# Substitutions in a minibinder against SdhE

The target is the FAD assembly factor SdhE from *Pasteurella multocida*.

Target sequence: MTQYNKLRIEWDCRRGMLELDNVIMPFYRQHFDALSDTQKDTFIRLLACSDLQLFSWFFNRGMATDPQLQQMVDYIQKTLKLTD

Starting binder sequence: SEFYRYDSRRAARSIRDLAIAGELGLISLEAFRDRLRYWRRSLEELERRAGREPAREMREAVEAAERLYRRLQ

A model of the two together, with the target as the first chain:
């Protein structure tokens, strides 16, 4: 169950807004392979969210109600140093 | 093929969200215009590889976003 279609995932990293594309794609390319399987699954769930939800969470002070999704958002921001 | 139709549907979703962001003023009109140009080029590449029918959903989203951009200028 831990097989990952990386071409499909990379396609899903392409976002409508450039601001999101500059976060999601670099994180995928640089960090996805090192994630645990649970973290990989959570990242894939994050990609299924709308760009408006993601924009709110990364840039407009929104919070995901799902704690795992929020933890992934926080991890991405810390890893890419978006909040520091 | 089914693979290209998936890509078209995913892109269409992203393009519609871009249009909403432009309409709501979450991004500048310049950012909206520049990203639309990117998506138009991406659509043209998909159509070249897959034909027009598999790219239909993406094409419709790009055209709708372009109409919206023209209204907002």
């Amino acid at each position: 169950m831990t097989q990952y279609n990386k071409l499909r995932i990379e396609w899903d990293c392409r976002r409508g807004m450039l601001e999101l594309d500059n976060v999601i794609m670099p994180f995928y390319r640089q960090h996805f392979d090192a994630l645990s399987d649970t973290q990989k699954d959570t990242f894939i769930r994050l990609l299924a969210c709308s760009d408006l939800q993601l924009f709110s969470w990364f840039f407009n002070r929104g919070m995901a109600t799902d704690p795992q999704l929020q933890q992934m958002v926080d991890y991405i921001q810390k890893t890419l140093k978006l909040t520091d | 093929s089914e693979f290209y139709r998936y890509d078209s549907r995913r892109a269409a979703r992203s393009i519609r969200d871009l249009a909403i962001a432009g309409e709501l003023g979450l991004i500048s009109l310049e950012a909206f215009r520049d990203r639309l140009r990117y998506w138009r080029r991406s659509l043209e590449e998909l159509e070249r590889r897959a034909g027009r029918e598999p790219a239909r959903e993406m094409r419709e989203a790009v055209e709708a976003a372009e109409r919206l951009y023209r209204r907002l200028q």

All structures and outcomes here are computed predictions, and none has been checked by experiment.

## Trial 1: A21M/W39E

With A21M/W39E, predicted binding is much weaker. In the parent sequence, binder A21 rests against target M17, while W39 lies on target R14 and G16 and hydrogen-bonds to the G16 backbone. The variant cannot be placed reliably, so neither substitution can be singled out. The starting design remains the parent sequence.

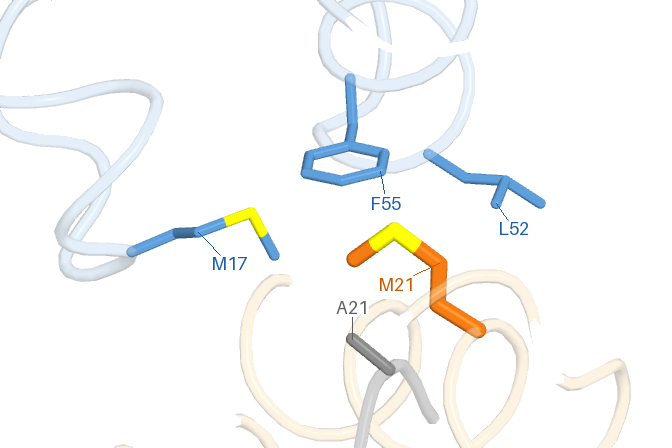
A21M beside target M17, L52 and F55, with the old side chain in gray, the new one in orange and target residues in blue. The close-ups each come from a single predicted structure, whose polar contacts are dashed; the text goes by what most predictions agree on, which may be fewer bonds.

## Trial 2: Y6Q/S14G/S42E

Y6Q/S14G/S42E makes predicted affinity rise sharply. On the binder's second helix, E42 replaces serine's hydrogen bond to target R14 with a salt bridge. On the first, Q6 gives up tyrosine's hydrogen bond to target D12, and position 14 still only grazes the surface. The charge pair is a plausible source of the gain, though it is not isolated. All three substitutions are carried forward.

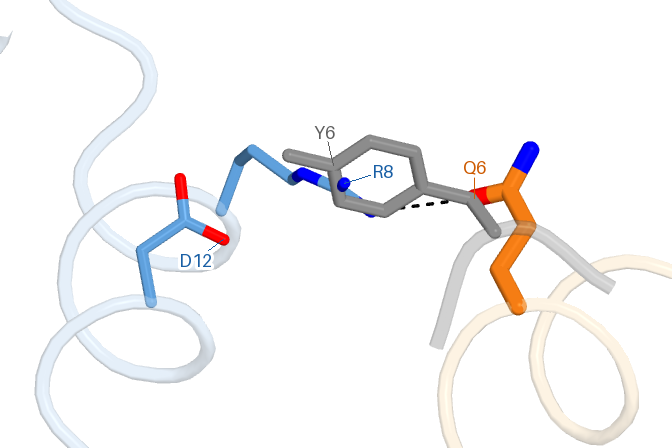
Y6Q with target R8 and D12.

## Trial 3: D17Y/L18S/A21I

The D17Y/L18S/A21I variant is a far poorer predicted binder. Binder D17 normally hydrogen-bonds to the backbone of target D51, and binder L18 and A21 meet target M17. No dependable complex emerges after the change. Enlarging two side chains while making another small and polar may spoil the first helix's fit. The set is dropped.

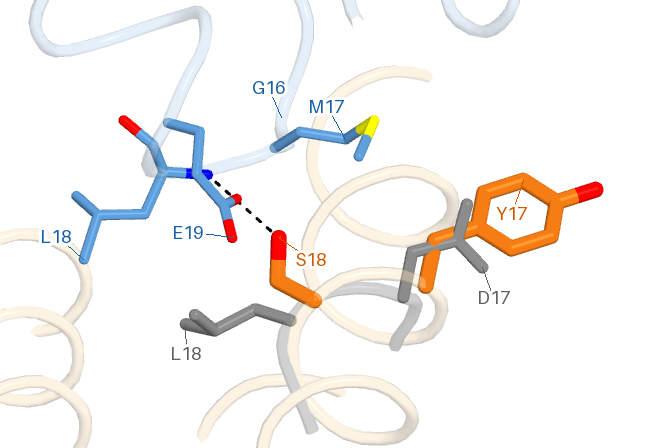
D17Y and L18S near target G16, M17, L18 and E19, with the old binder overlaid on the new pose.

## Trial 4: Q6Y/G14N

After Q6Y/G14N, predicted affinity increases. The restored Y6 lies against target R8 and W11 and regains its hydrogen bond to D12. Where glycine offered little, N14 hydrogen-bonds to the backbone of target R14 and contacts R15 and G16. Either substitution could contribute, and both enter the parent sequence.

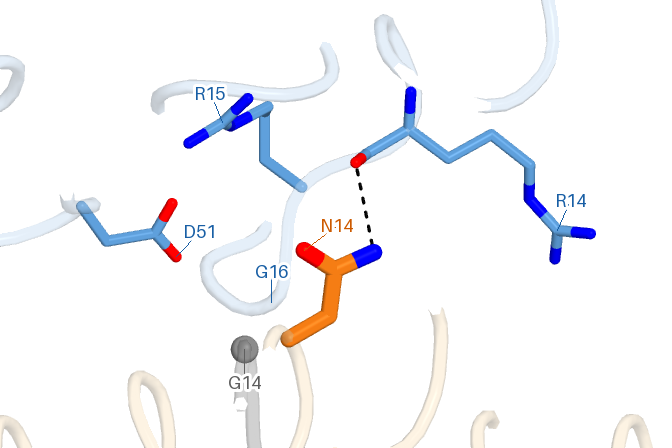
G14N with target R14, R15, G16 and D51.

## Trial 5: R10E/R35W/E42Y

R10E/R35W/E42Y leaves the design much less likely to bind, by the model. Each replaced residue forms a salt bridge: binder R10 with target D12, R35 with target D21, and E42 with target R14. The variant's placement is uncertain, but removing these pairs and putting an acid near D12 probably undermines the charge match. The parent sequence stays.

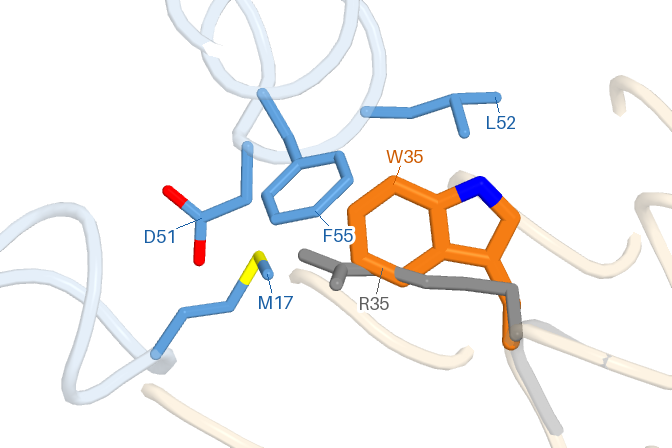
R35W near target M17, D51, L52 and F55, with the old binder overlaid on the new pose.

## Trial 6: E42W

With E42W alone, predicted affinity falls steeply. Tryptophan trades the salt bridge to target R14 for packing against W11 and R14, while binder R10, N14 and L24 each lose contact with part of the target. The large, rigid ring may be hard to accommodate without disturbing the wider interface. It is not kept.

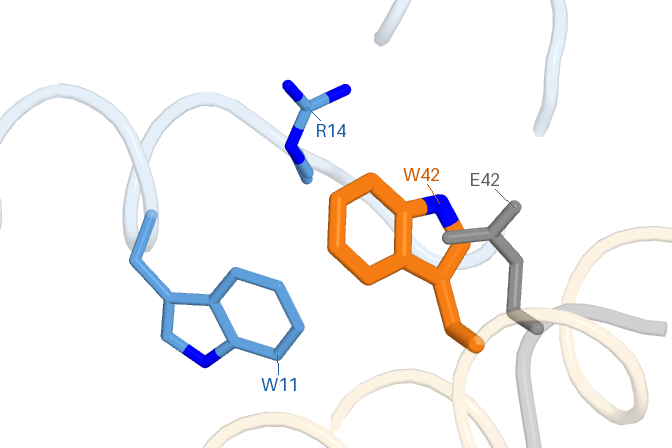
E42W with target W11 and R14.

## Trial 7: Y6D/Y38D/W39H

Y6D/Y38D/W39H leaves predicted binding about the same. Neither aspartate holds a lasting contact, so the tyrosines' hydrogen bonds to target D12 and R14 disappear. H39 preserves tryptophan's packing and backbone hydrogen bond at target G16. The tyrosines thus seem dispensable here, although new hydrogen bonds from binder R10 and D17 to the target backbone may compensate. The parent sequence is unchanged.

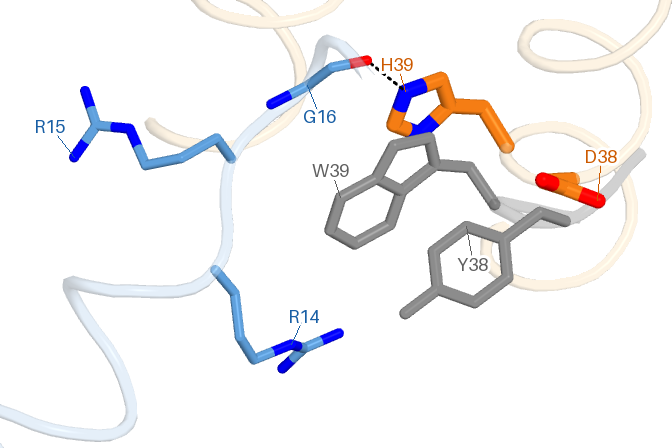
W39H and Y38D with target R14, R15 and G16.

## Trial 8: R13N

R13N makes predicted binding weaker. From the first helix, binder R13 hydrogen-bonds to the backbone of target A48 and C49, whereas asparagine finds no consistent partner. It can donate hydrogen bonds too, but is probably too short to span the gap. Arginine stays.

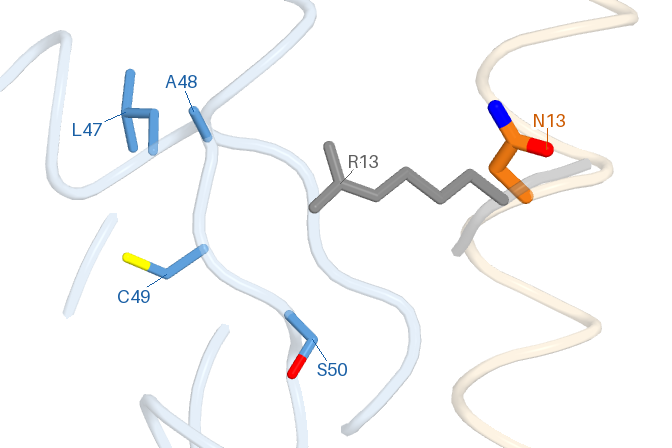
R13N with target L47, A48, C49 and S50.

## Trial 9: L18N/R35W

For L18N/R35W, predicted affinity decreases greatly. Binder L18 normally covers target G16, while R35 hydrogen-bonds to the backbone of target R15 and G16 and pairs with D21. The model cannot settle on a bound arrangement. Tryptophan lacks arginine's charge and array of donors, a likely cost, though the polar N18 may also hurt. Both are discarded.

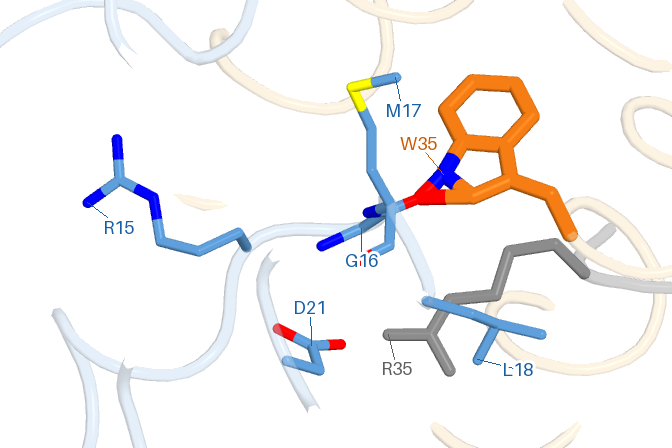
R35W with target R15, G16, M17, L18 and D21.

## Trial 10: D7M/E42M

D7M/E42M gives a better predicted binder. M7 lies against target W11, as aspartate did, and adds a hydrogen bond to it through its own backbone. M42 gives up the salt bridge and nestles against target W11 and R14, so an acid is not required there. Flexible, nonpolar side chains may suit this patch better than the bulky W42 did. The two methionines are carried forward, their separate effects unknown.

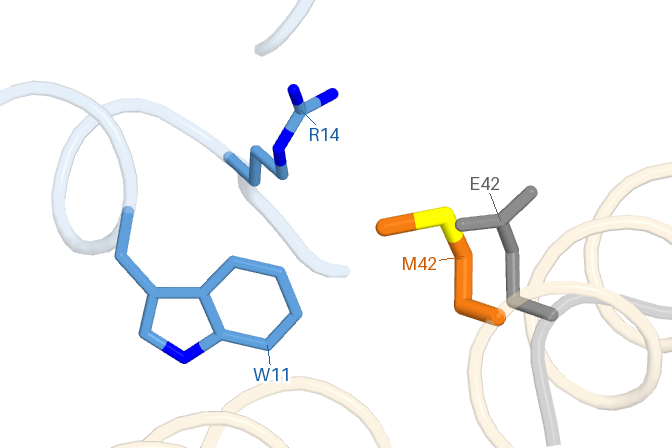
E42M with target W11 and R14.

## Trial 11: M7P/N14R

With M7P/N14R, predicted affinity falls. P7 still touches target W11 but loses the hydrogen bond, and proline tends to strain helices. The binder's new R14 hydrogen-bonds to the backbone of target D12 and R14, yet brings positive charge close to target R15. Either drawback could be responsible, and neither substitution is retained.

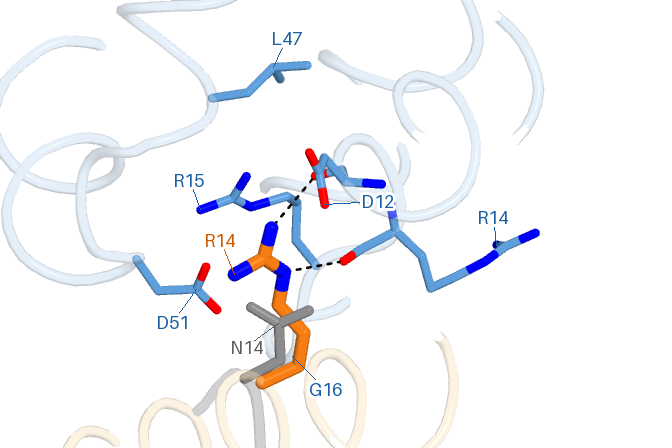
N14R with target D12, R14, R15, G16, L47 and D51.

## Trial 12: R10K

R10K leaves predicted affinity essentially level. Lysine keeps the packing against target W11 and D12 and the hydrogen bond to the L47 backbone, but loses the D12 salt bridge. A long, positive side chain appears sufficient without that exact pairing. The parent sequence keeps R10.

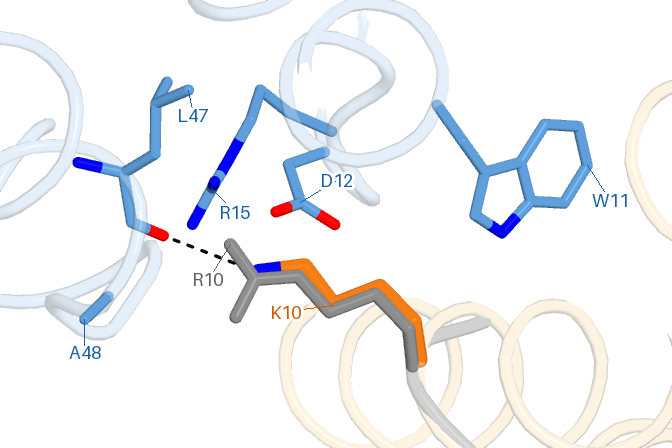
R10K with target W11, D12, R15, L47 and A48.

## Trial 13: R35Y/W39S

The R35Y/W39S variant is far less likely to bind, by the model. Y35 contacts target M17 and L18 and hydrogen-bonds to E19, but lacks arginine's backbone hydrogen bonds and D21 salt bridge. S39 loses tryptophan's hold on target R15 and G16. Releasing this loop at both positions probably explains the result, and the pair is rejected.

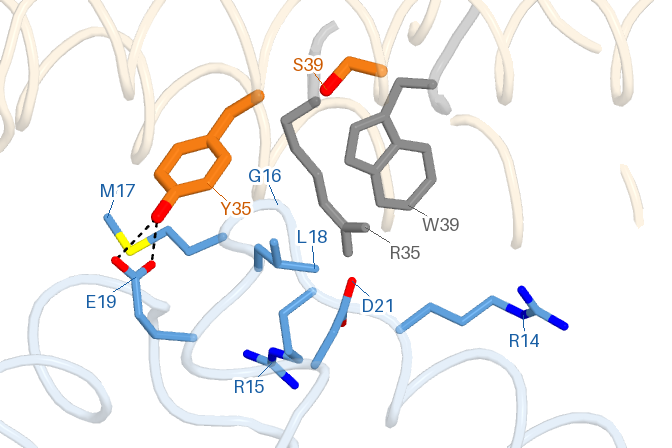
R35Y and W39S with target R14 through E19 and D21.

## Trial 14: Y6R/V62L

Y6R/V62L makes predicted binding slightly weaker. R6 turns tyrosine's hydrogen bond to target D12 into a salt bridge, but sits near target R8, where repulsion may offset the benefit. Position 62, on the binder's third helix, makes no sustained target contact as either residue. The parent sequence stands.

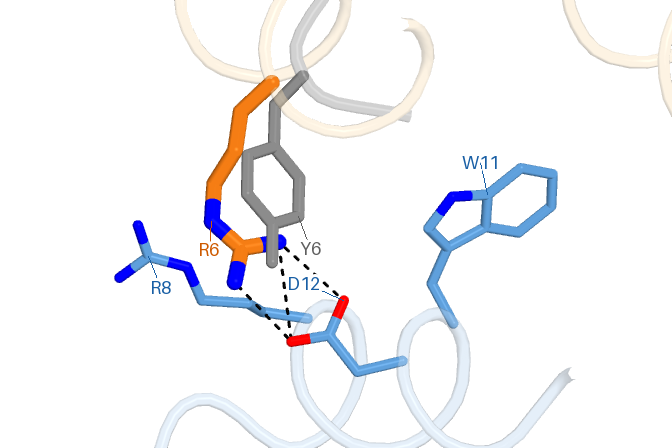
Y6R with target R8, W11 and D12.

## Trial 15: Y6W

After Y6W, predicted binding hardly changes. Tryptophan remains against target R8 and D12 and also reaches W11, but loses the hydrogen bond to D12. Broader packing may balance that loss. Y6 is retained.

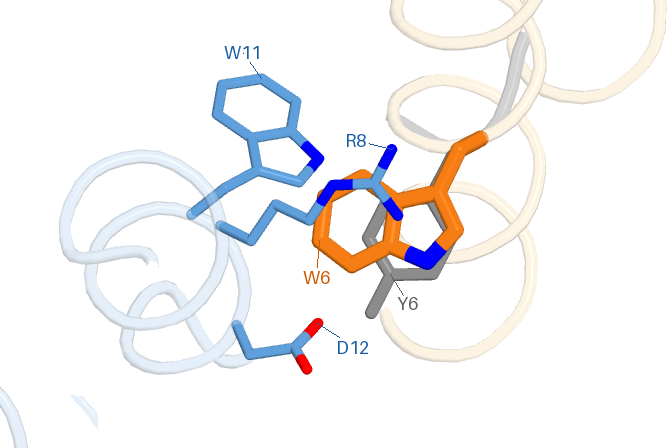
Y6W with target R8, W11 and D12.

## Trial 16: N14W/R35S

N14W/R35S yields a much poorer predicted binder. W14 spreads over target W11, D12, R14, R15 and D51 but loses asparagine's hydrogen bond to the target backbone. S35 still bonds to the target G16 backbone, without reaching R15, L18 or D21. The added bulk apparently cannot replace these specific interactions, and both substitutions are dropped.

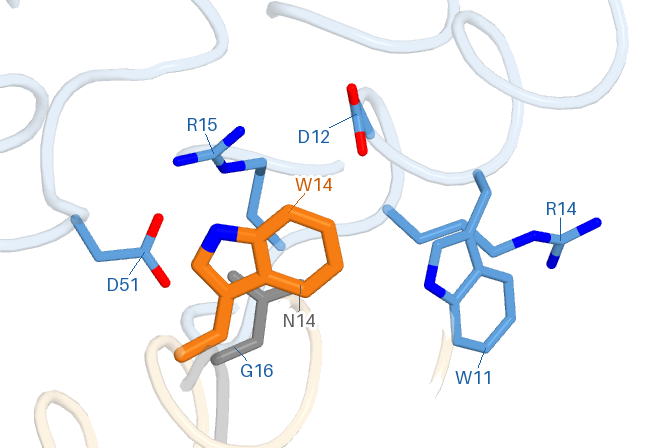
N14W with target W11, D12, R14, R15, G16 and D51.

## Trial 17: V62L

With V62L alone, predicted affinity rises. Neither valine nor leucine engages the target, and binder W39 loses its hydrogen bond to target G16, so the contacts do not explain the gain. Leucine's greater preference for helices might steady the binder. The result also points to Y6R as the unfavorable part of trial 14. L62 is kept.

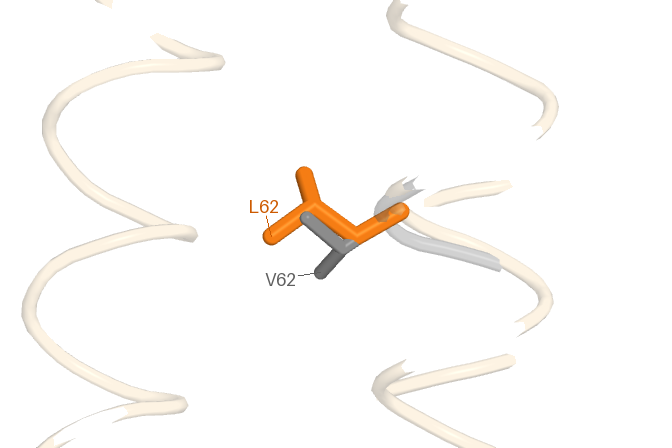
V62L, with no target residue near enough to draw.

## The resulting design

The best design carries D7M/S14N/S42M/V62L, and its predicted binding is much stronger than that of the starting sequence.

Final binder sequence: SEFYRYMSRRAARNIRDLAIAGELGLISLEAFRDRLRYWRRMLEELERRAGREPAREMREALEAAERLYRRLQ

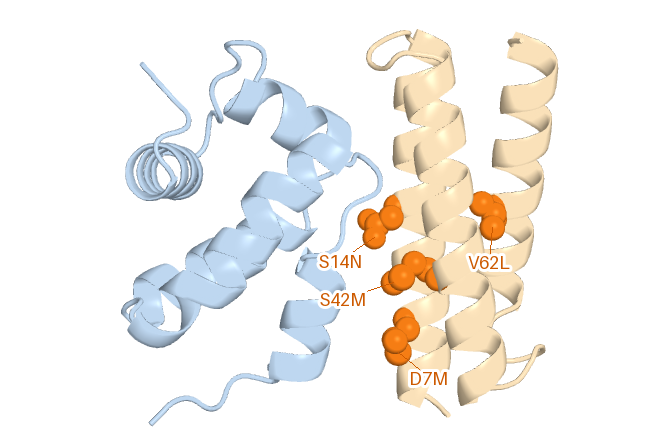
The final complex, with the target in pale blue, the binder in pale orange and side chains that differ from the start as orange spheres.

## What SdhE wants from a binder

The predictions favor a binder whose first two helices hydrogen-bond to the target's backbone. Binder R35 holds the target's R15–G16 loop and pairs with D21. Every variant lacking it fares far worse, although each has other substitutions too. Position 13 favors arginine's reach toward target A48, position 10 accepts arginine or lysine, and a compact, polar asparagine appears to suit position 14.

Around these bonds, the model favors nonpolar packing: the methionine pair at binder positions 7 and 42 against target W11, and binder L18, I20, A21 and L24 over target G16, M17 and L52. Binder positions 6 and 38 seem more forgiving, and position 39 appears to accept tryptophan or histidine against target G16. Away from the interface, leucine is preferred to valine at 62.

The predictions argue against tryptophan at binder position 42, asparagine at 13 and arginine at 6. Combined substitutions also suggest, less certainly, avoiding proline at 7, an acid at 10, large residues at 14, 17 or 21, and polar ones at 18.